User: The target is a LysR-family transcriptional regulator from Burkholderia multivorans, and the chain shown may be only one domain of it. Regulators of this family are bacterial proteins that bind DNA to switch genes on or off.
Target sequence: MATFRCQDLAAYGVVVKHRGFTAAARVLHTSKSALSKRVARLEERLGVRLIERSSRGFRVTAVGAAVATHAEAVIKSAAEAERAAQLLTSEPGRFE
The binder is a nanobody of 112 residues.
Starting binder sequence: EVQLVESGGGLVQAGGSLRLSCVASGIISSLFSMAWYRQPPGNERDWVATISSSFTIYADSVKGRFTVSRDNAKNTLYLQMNSLEPEDTATYYCWDYGRAIWGQGTLVTVSS

Co-folded model of the target and the binder:
């Protein structure tokens, strides 16, 4: 359950960070339609609307803002884990 | 213990500006995001804006008129409110997502 949510949650976080699907799709090397489907799956699994269509295109809901703060934390933790691995593998004499 | 205290509310004419502050009595972690909410008289609490380390987002009703910012050295969250309208009349609250705590609120009244 949690494993399936991490990728879609992270994708949603990128959408919010870049203020739209176009810029986020570019960053993620995917299409806008594929990214939109990932966000829709996340909304279905959570049972909430994170983004609503409005006269200005998409807008983030109140629940969407809260979820985005957690998506940001997940992305940051993943980056820190990768950084930790890089530091450990740069030390001479490591045998792992 | 962390406590949030809002200030800067008051009576202002339509078209005017106010700057709200939310001071934390403790260390506001840079890992936690914060928000402004508001509760119009007789209505539910509505989301206004959220600020994190990597994004800032606004409800459509305030976009372009309100700006959220923070000063981590002072443990203070700000809401700059411009072009105020009577519909902006509400008690404004700050919210800390990481600790799940509310401030006590500050009343803003916008007269026509």
């Amino acid at each position: 359950m949690a494993t399936f949510r991490c990728q879609d949650l992270a994708a949603y976080g990128v959408v919010v960070k870049h203020r739209g699907f176009t810029a986020a799709a570019r960053v993620l090397h995917t299409s806008k339609s594929a990214l939109s489907k990932r966000v829709a799956r996340l909304e279905e699994r959570l049972g909430v609307r994170l983004i609503e269509r409005s006269s200005r295109g998409f807008r983030v809901t109140a629940v969407g803002a809260a979820v985005a703060t957690h998506a940001e934390a997940v992305i940051k933790s993943a980056a820190e884990a990768e950084r930790a691995a890089q530091l450990l593998t740069s030390e001479p004499g490591r045998f792992e | 213990e962390v406590q949030l205290v809002e200030s800067g509310g008051g009576l202002v004419q339509a078209g005017g500006s106010l700057r709200l502050s939310c001071v934390a009595s403790g260390i506001i972690s840079s890992l936690f995001s914060m928000a402004w909410y508001r509760q119009p008289p007789g209505n539910e609490r509505d989301w206004v804006a959220t600020i994190s380390s990597s994004f800032t987002i606004y409800a459509d009703s305030v976009k372009g008129r309100f700006t959220v910012s923070r000063d981590n050295a002072k443990n203070t969250l700000y809401l700059q409110m411009n072009s105020l309208e009577p519909e902006d009349t509400a008690t404004y609250y700050c919210w800390d997502y990481g600790r799940a705590i509310w401030g006590q609120g500050t009343l803003v009244t916008v007269s026509s």
Where on the target does it sit, and how?

Reply: The site is mostly helical: V16, K17, A62, A65, A66, A68, T69 and E72 lie in helices, F58, R59 and V60 in strands, and R19, R56 and T61 in loops. So it offers small hydrophobic side chains, several positive charges and one acid, E72.

In the starting model, CDR2 covers much of this. Binder S52, S53 and S54 hydrogen-bond to target E72, and S54 also packs against K17. Binder F55 lies against V16, A68, T69 and E72, I57 against V60 and A65, and T50 against A65. From CDR1, S33 meets T69; from CDR3, Y97 meets A66 and T69. Two framework residues help: W47 packs on T61, A62 and A65, and D60 forms a salt bridge with R59. These structures, and all the binding effects below, are computed rather than measured, and they could be wrong.

User: Take S33Y/S53D first. S33 packs against target T69, and S53 hydrogen-bonds to target E72. Is this mutant likely to gain or lose affinity?

Reply: It is predicted to lose affinity, so the starting design stays the template. Y33 reaches T69, E72 and A73. D53 gains a salt bridge to target K76 and keeps a backbone hydrogen bond to E72, but it also puts a negative charge near that acid. This repulsion may outweigh the new contacts, though the pair doesn't show which edit does the harm.

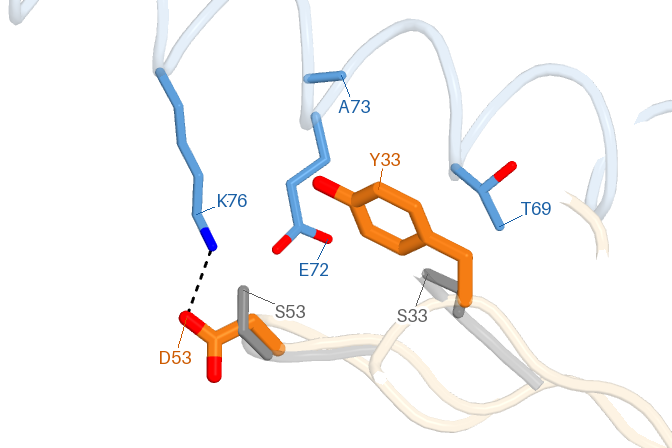
S33Y/S53D, with the old side chains in gray, the new ones in orange and the target's T69, E72, A73 and K76 in blue. Here and below, any dashes link polar atoms that lie close in one sampled model; the discussion ignores those that don't recur across predictions.

User: Next is S52G/Y97F. S52 hydrogen-bonds to target E72, while Y97 packs on target A66 and T69. Will this pair let the binder engage the target more strongly?

Reply: No, far less strongly, according to the prediction, and the template stays. The model doesn't place this mutant reliably, so there are no new contacts to read. G52 has no side chain to bond with E72, and F97 lacks tyrosine's hydroxyl. Either loss could matter, and the pair can't separate them.

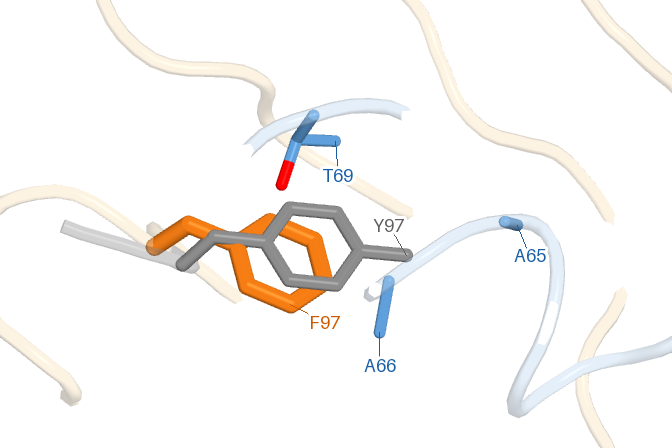
Y97F laid onto the earlier design's pose, near the target's A65, A66 and T69.

User: What about S52G/S53P? Both serines hydrogen-bond to target E72. Does this mutant bind less well than the template?

Reply: Yes, much less well, as modelled, so the template is unchanged. Again the binder has no dependable placement. Neither glycine nor proline has a polar side chain to offer E72, which may be part of the cost, but the two edits are not told apart.

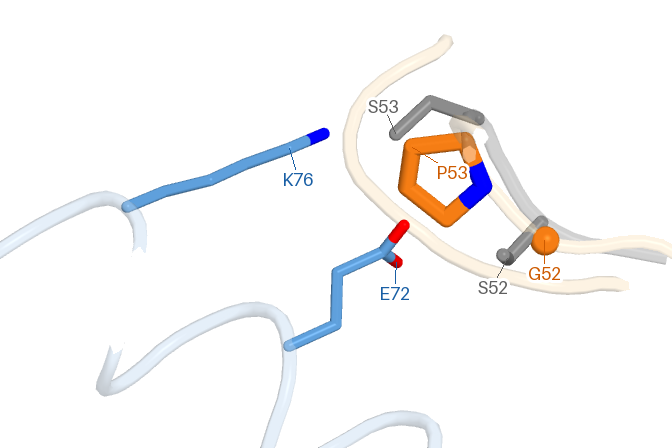
S52G/S53P laid onto the earlier design's pose, near the target's E72 and K76.

User: Now A100K, a single edit in CDR3. A100 has no steady contact with the target. Would you rate it positive, negative or null for affinity?

Reply: Positive, most likely: the mutant is predicted to bind better, and it becomes the template. K100 has no steady target contact either, so the contacts don't explain the gain. The edit adds a positive charge to the loop, but how that would help is not visible in the model.

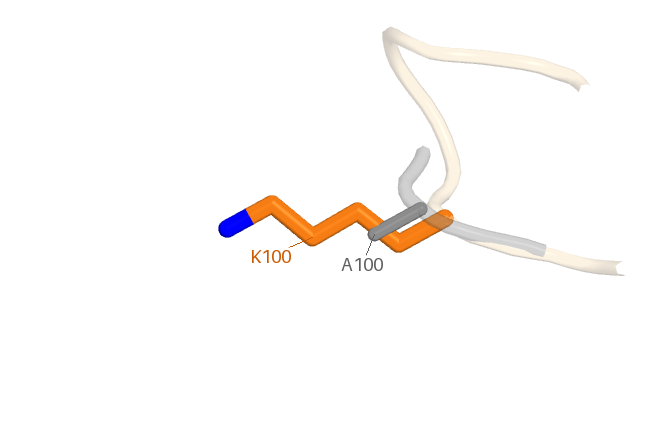
A100K, with no target residue close enough to be drawn.

User: On top of A100K comes I28N/I57V. I28, in CDR1, has no steady target contact; I57, in CDR2, now packs on target V16, V60 and A65. Does this mutant lose affinity?

Reply: No, it is expected to gain affinity, so both edits join A100K in the template. N28 still makes no steady contact. V57 keeps V60 and A65 but lets go of V16, and S53 loses a hydrogen bond to target K76. With fewer contacts and a better prediction, the interface doesn't account for the gain, and neither edit can claim it. At most, valine seems to be enough side chain for this greasy spot.

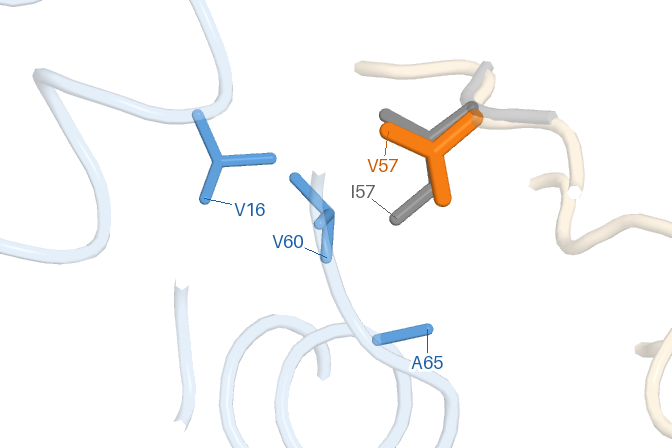
I57V, near the target's V16, V60 and A65.

User: Then F55L. F55 packs on target V16, A68, T69 and E72. Does the edit undermine what the template already does well?

Reply: Yes, badly, by prediction, and the template stays. L55 still packs on V16 and A68 and picks up K17, but it leaves T69 and E72. Nearby, S53 loses its backbone hydrogen bond to E72, S54 no longer packs on E72, and V57 comes away from V60. Leucine is hydrophobic too, so what is missing is probably the size and flat ring of phenylalanine.

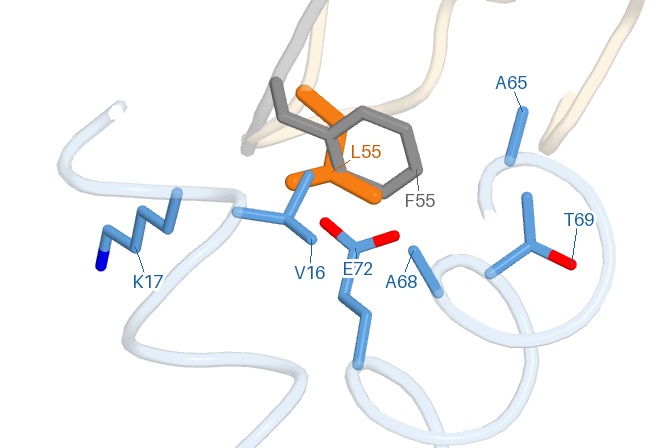
F55L, near the target's V16, K17, A65, A68, T69 and E72.

User: Let's try Y97F alone. Y97 packs on target A66 and T69. Is the mutant likely to gain or lose affinity?

Reply: It will likely lose affinity, in the model's estimate, though the drop is less severe than for F55L. The template stays. F97 packs on the same two residues, and S53 even regains a hydrogen bond to K76. Since the ring remains, the missing hydroxyl is the natural suspect, although the model shows no hydrogen bond from it to the target.

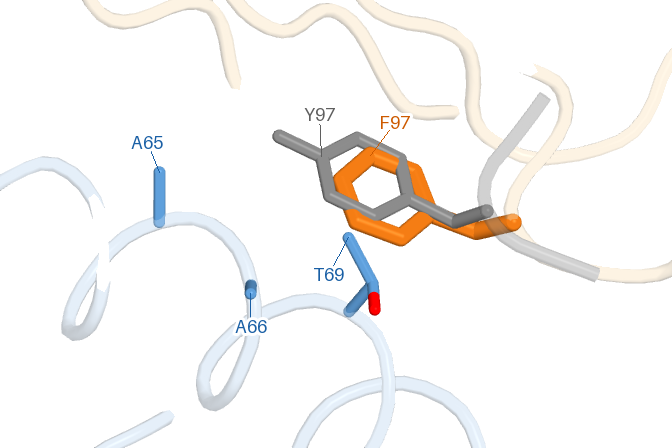
Y97F, near the target's A65, A66 and T69.

User: And S52G alone? S52 hydrogen-bonds to target E72. Will the edit let the binder engage more strongly?

Reply: No, about as strongly, the prediction says, so the template is kept. G52 is left with only a slight touch on E72, and S54 loses its packing there while keeping its hydrogen bonds. The neighbouring serines still bond to E72, which may be why this one can be spared.

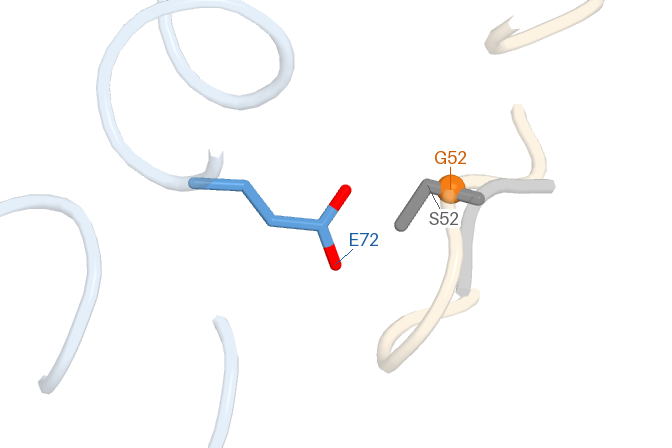
S52G, near the target's E72.

User: Consider S53G/Y97F. S53 bonds to target E72 through both its backbone and its side chain, and Y97 packs on target A66 and T69. Does this mutant bind less well than the template?

Reply: Yes, far less well, as computed, and the template stays. The mutant has no trustworthy pose. Y97F alone costs less than this, so S53G probably adds harm of its own, perhaps because glycine has no side chain to bond with E72.

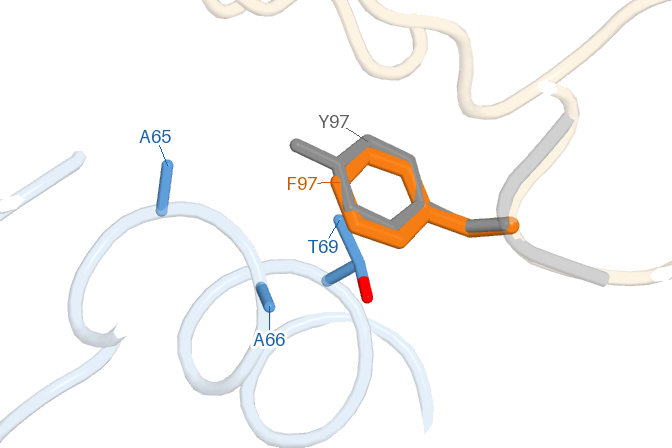
Y97F laid onto the earlier design's pose, near the target's A65, A66 and T69.

User: How about F55P/Y97F? F55 packs on target V16, A68, T69 and E72, and Y97 on A66 and T69. Positive, negative or null?

Reply: Negative, most likely, and strongly so; the template is unchanged. No reliable contacts come with this prediction. The fall is again larger than for Y97F alone, which points to F55P as well. Proline is smaller than phenylalanine and has no aromatic ring, in keeping with the poor showing of F55L.

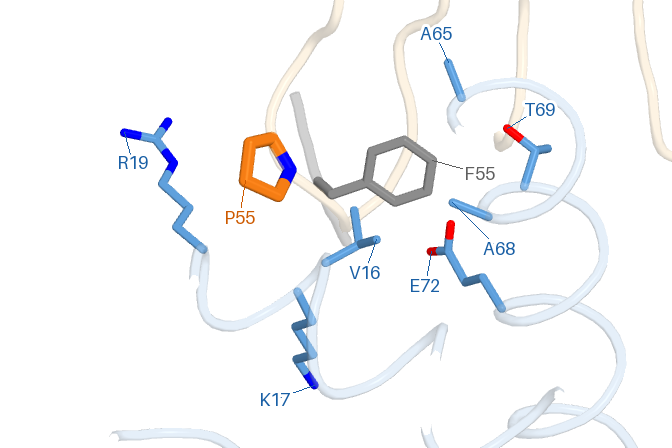
F55P, near the target's V16, K17, R19, A65, A68, T69 and E72.

User: S33D/S52D puts two acids in the binder. S33 packs on target T69, and S52 hydrogen-bonds to target E72. Does the mutant lose affinity?

Reply: Yes, a great deal of affinity is predicted to be lost, and the template holds. The model can't settle on a binding position. Two more negative charges close to E72 would be expected to repel it, but the result belongs to the pair, not to either aspartate.

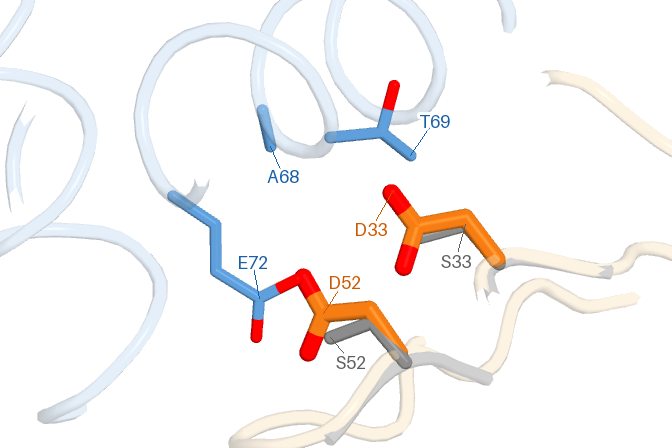
S33D/S52D laid onto the earlier design's pose, near the target's A68, T69 and E72.

User: Now S54G. S54 packs on target K17 and E72, and it hydrogen-bonds to E72 through both backbone and side chain. Does the edit undermine what the template does well?

Reply: Yes, severely, in the prediction, so the template remains. G54 keeps only the backbone hydrogen bond to E72, and S53 loses its own backbone bond there. Having no side chain, glycine can supply neither the packing nor the second bond. Unlike S52, this serine appears hard to replace with glycine.

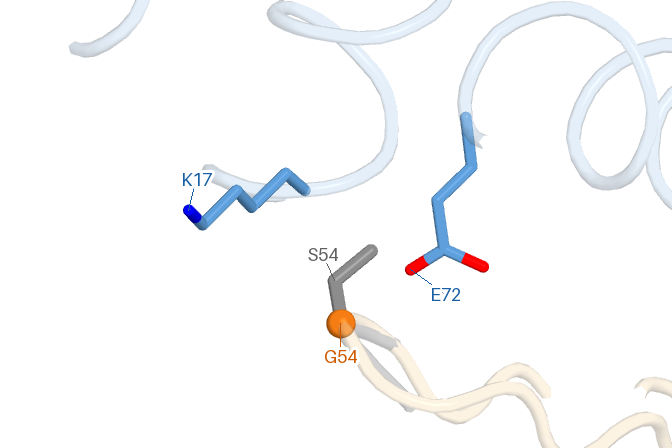
S54G, near the target's K17 and E72.

User: T56I is next. T56 hydrogen-bonds to target R19. Is the mutant likely to gain or lose affinity?

Reply: Likely neither; affinity is predicted to hold, and the template is kept. I56 has no steady contact with the target. Isoleucine's side chain can't hydrogen-bond, so the link to R19 is gone, and it seems to have been worth little in this model.

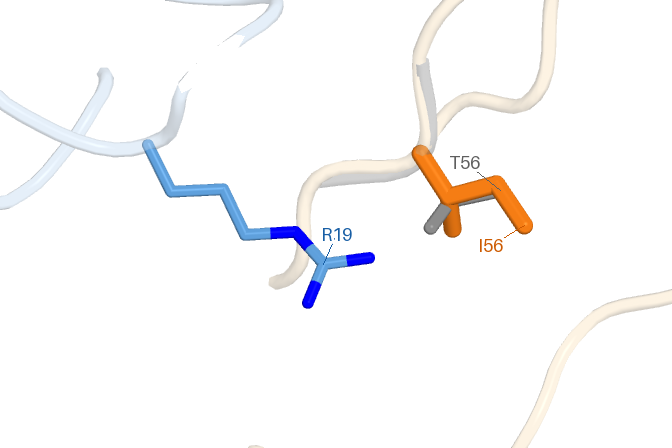
T56I, near the target's R19.

User: Back to CDR3 with Y97M. Y97 packs on target A66 and T69. Will methionine let the binder engage more strongly?

Reply: No, much less strongly, by the model's reckoning, and the template stays. M97 still packs on both A66 and T69, so the listed contacts don't show the damage. Methionine has neither the aromatic ring nor the hydroxyl, and losing both may be what costs it.

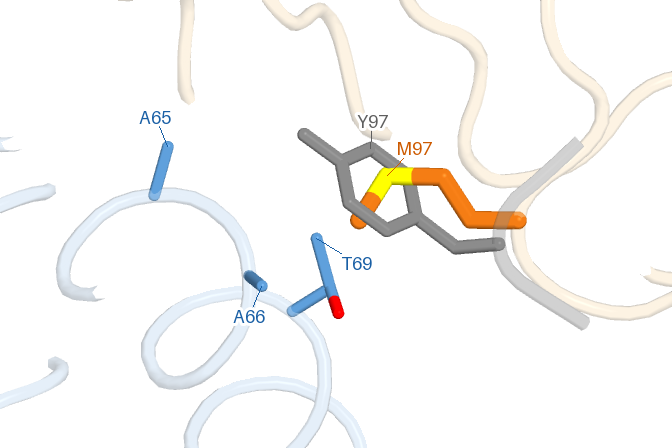
Y97M, near the target's A65, A66 and T69.

User: And Y97V, at the same spot against A66 and T69? Does that mutant bind less well than the template?

Reply: Yes, less well, it is predicted, though the drop is not as large as for methionine. The template is unchanged. V97 keeps T69 but no longer reaches A66, which fits its smaller size. Why it should fare better than methionine, which keeps both contacts, the model doesn't explain.

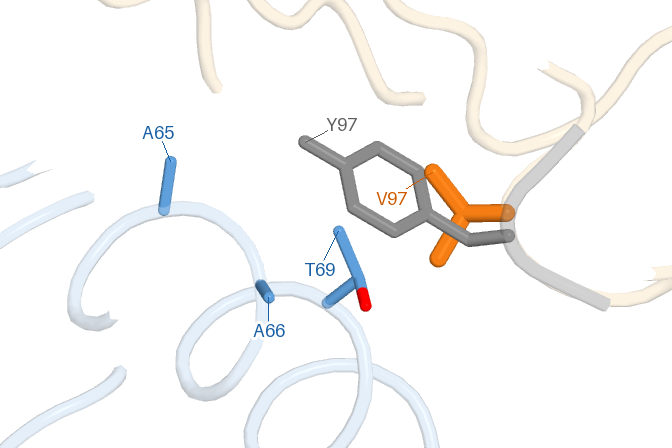
Y97V, near the target's A65, A66 and T69.

User: S33L/S54Y enlarges two serines. S33 packs on target T69; S54 packs on K17 and E72 and hydrogen-bonds to E72. How would you rate it: positive, negative or null?

Reply: Negative, most likely, and by a wide margin, so the template stays. The predicted pose is too uncertain to list contacts. Both new side chains are much bulkier than serine, and crowding is a plausible cause, but the edits are not separated.

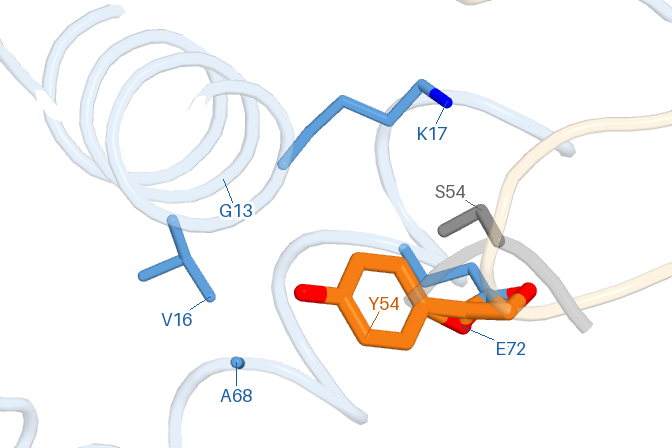
S54Y, near the target's G13, V16, K17, A68 and E72.

User: What of V57Y/Y97V? V57 packs on target V60 and A65, and Y97 on A66 and T69. Does this mutant lose affinity?

Reply: Yes, a large loss is predicted, and the template is retained. No binding position can be relied on here. Y97V alone does less damage, so V57Y probably contributes, perhaps because tyrosine is too big for a place that valine fills.

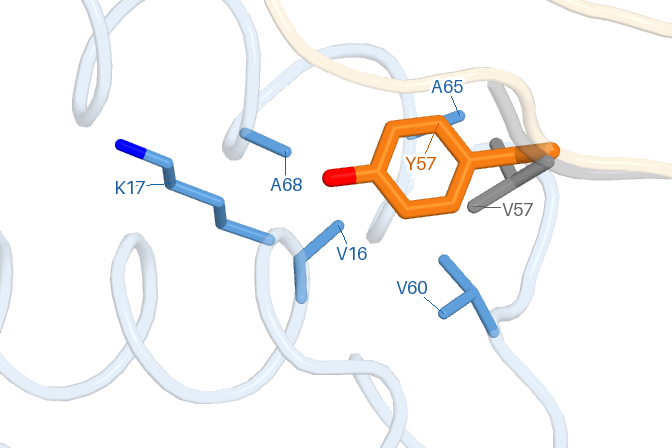
V57Y laid onto the earlier design's pose, near the target's V16, K17, V60, A65 and A68.

User: Finally, S53D/F55D. S53 bonds to target E72 through backbone and side chain, and F55 packs on V16, A68, T69 and E72. Does this undermine what the template does well?

Reply: Yes, heavily, according to the prediction, and the template stands. The mutant lacks a dependable pose. Aspartate at 55 would swap a greasy ring for a charge, and both acids would sit near E72, so repulsion and lost packing may each play a part.

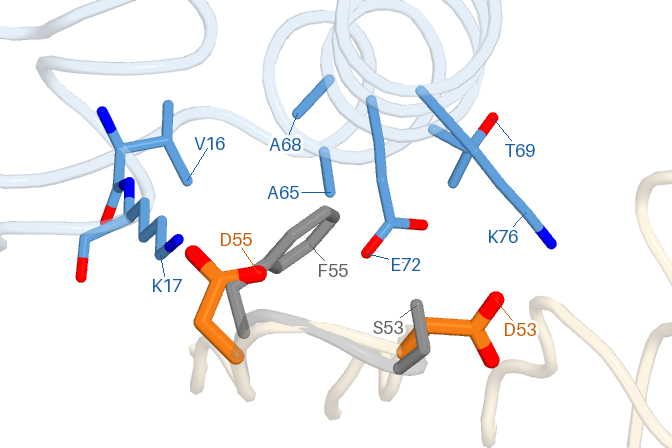
S53D/F55D laid onto the earlier design's pose, near the target's V16, K17, A65, A68, T69, E72 and K76.

User: So which design comes out on top, and what does it carry?

Reply: The best is the template as it now stands: the starting binder plus A100K, I28N and I57V. It is predicted to bind far better than the start, with moderate confidence in its interface.
Final binder sequence: EVQLVESGGGLVQAGGSLRLSCVASGINSSLFSMAWYRQPPGNERDWVATISSSFTVYADSVKGRFTVSRDNAKNTLYLQMNSLEPEDTATYYCWDYGRKIWGQGTLVTVSS

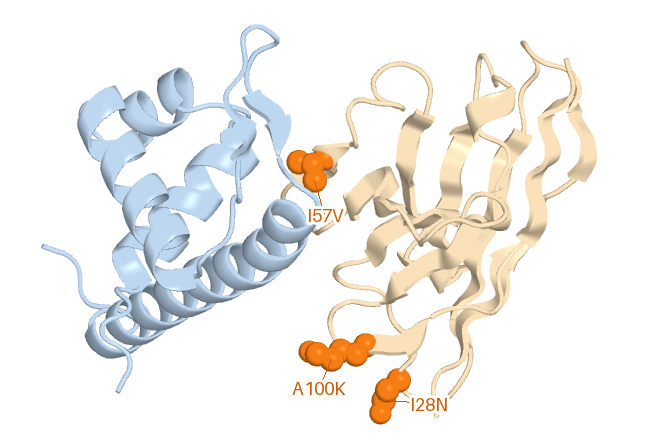
The whole final complex, with the target in pale blue, the binder in pale orange and the side chains that differ from the start as orange spheres.

User: What does this target want from a binder, then?

Reply: The predictions favor a large aromatic side chain at binder position 55, over target V16, A68, T69 and E72. Leucine fails there on its own, and proline and aspartate fail in pairs. They also favor tyrosine at 97, against A66 and T69: phenylalanine, valine and methionine all do worse, so both ring and hydroxyl seem to count.

Around E72, small polar side chains look best. Serine at 54 matters most clearly, since glycine alone is costly there. Serine at 53 is probably worth keeping, though its replacements were only tried in pairs. Position 52 tolerates glycine. Avoid adding acids near E72: every mutant that does so is predicted to be worse, even the one that gains a salt bridge to K76. Serine at 33 is also the safer choice, but tyrosine, aspartate and leucine were never tested there alone.

At 57, a modest hydrophobic residue such as valine suits V60 and A65, and tyrosine looks too large. Position 56 can lose its bond to R19 at little predicted cost. W47, T50 and D60 also touch the target, but no edit tests them, so keeping them is simply the cautious course.

Last, lysine at 100 helps in the predictions, and so does the pairing of N28 with V57, without contacts that explain why. Positions away from the interface are therefore worth trying too.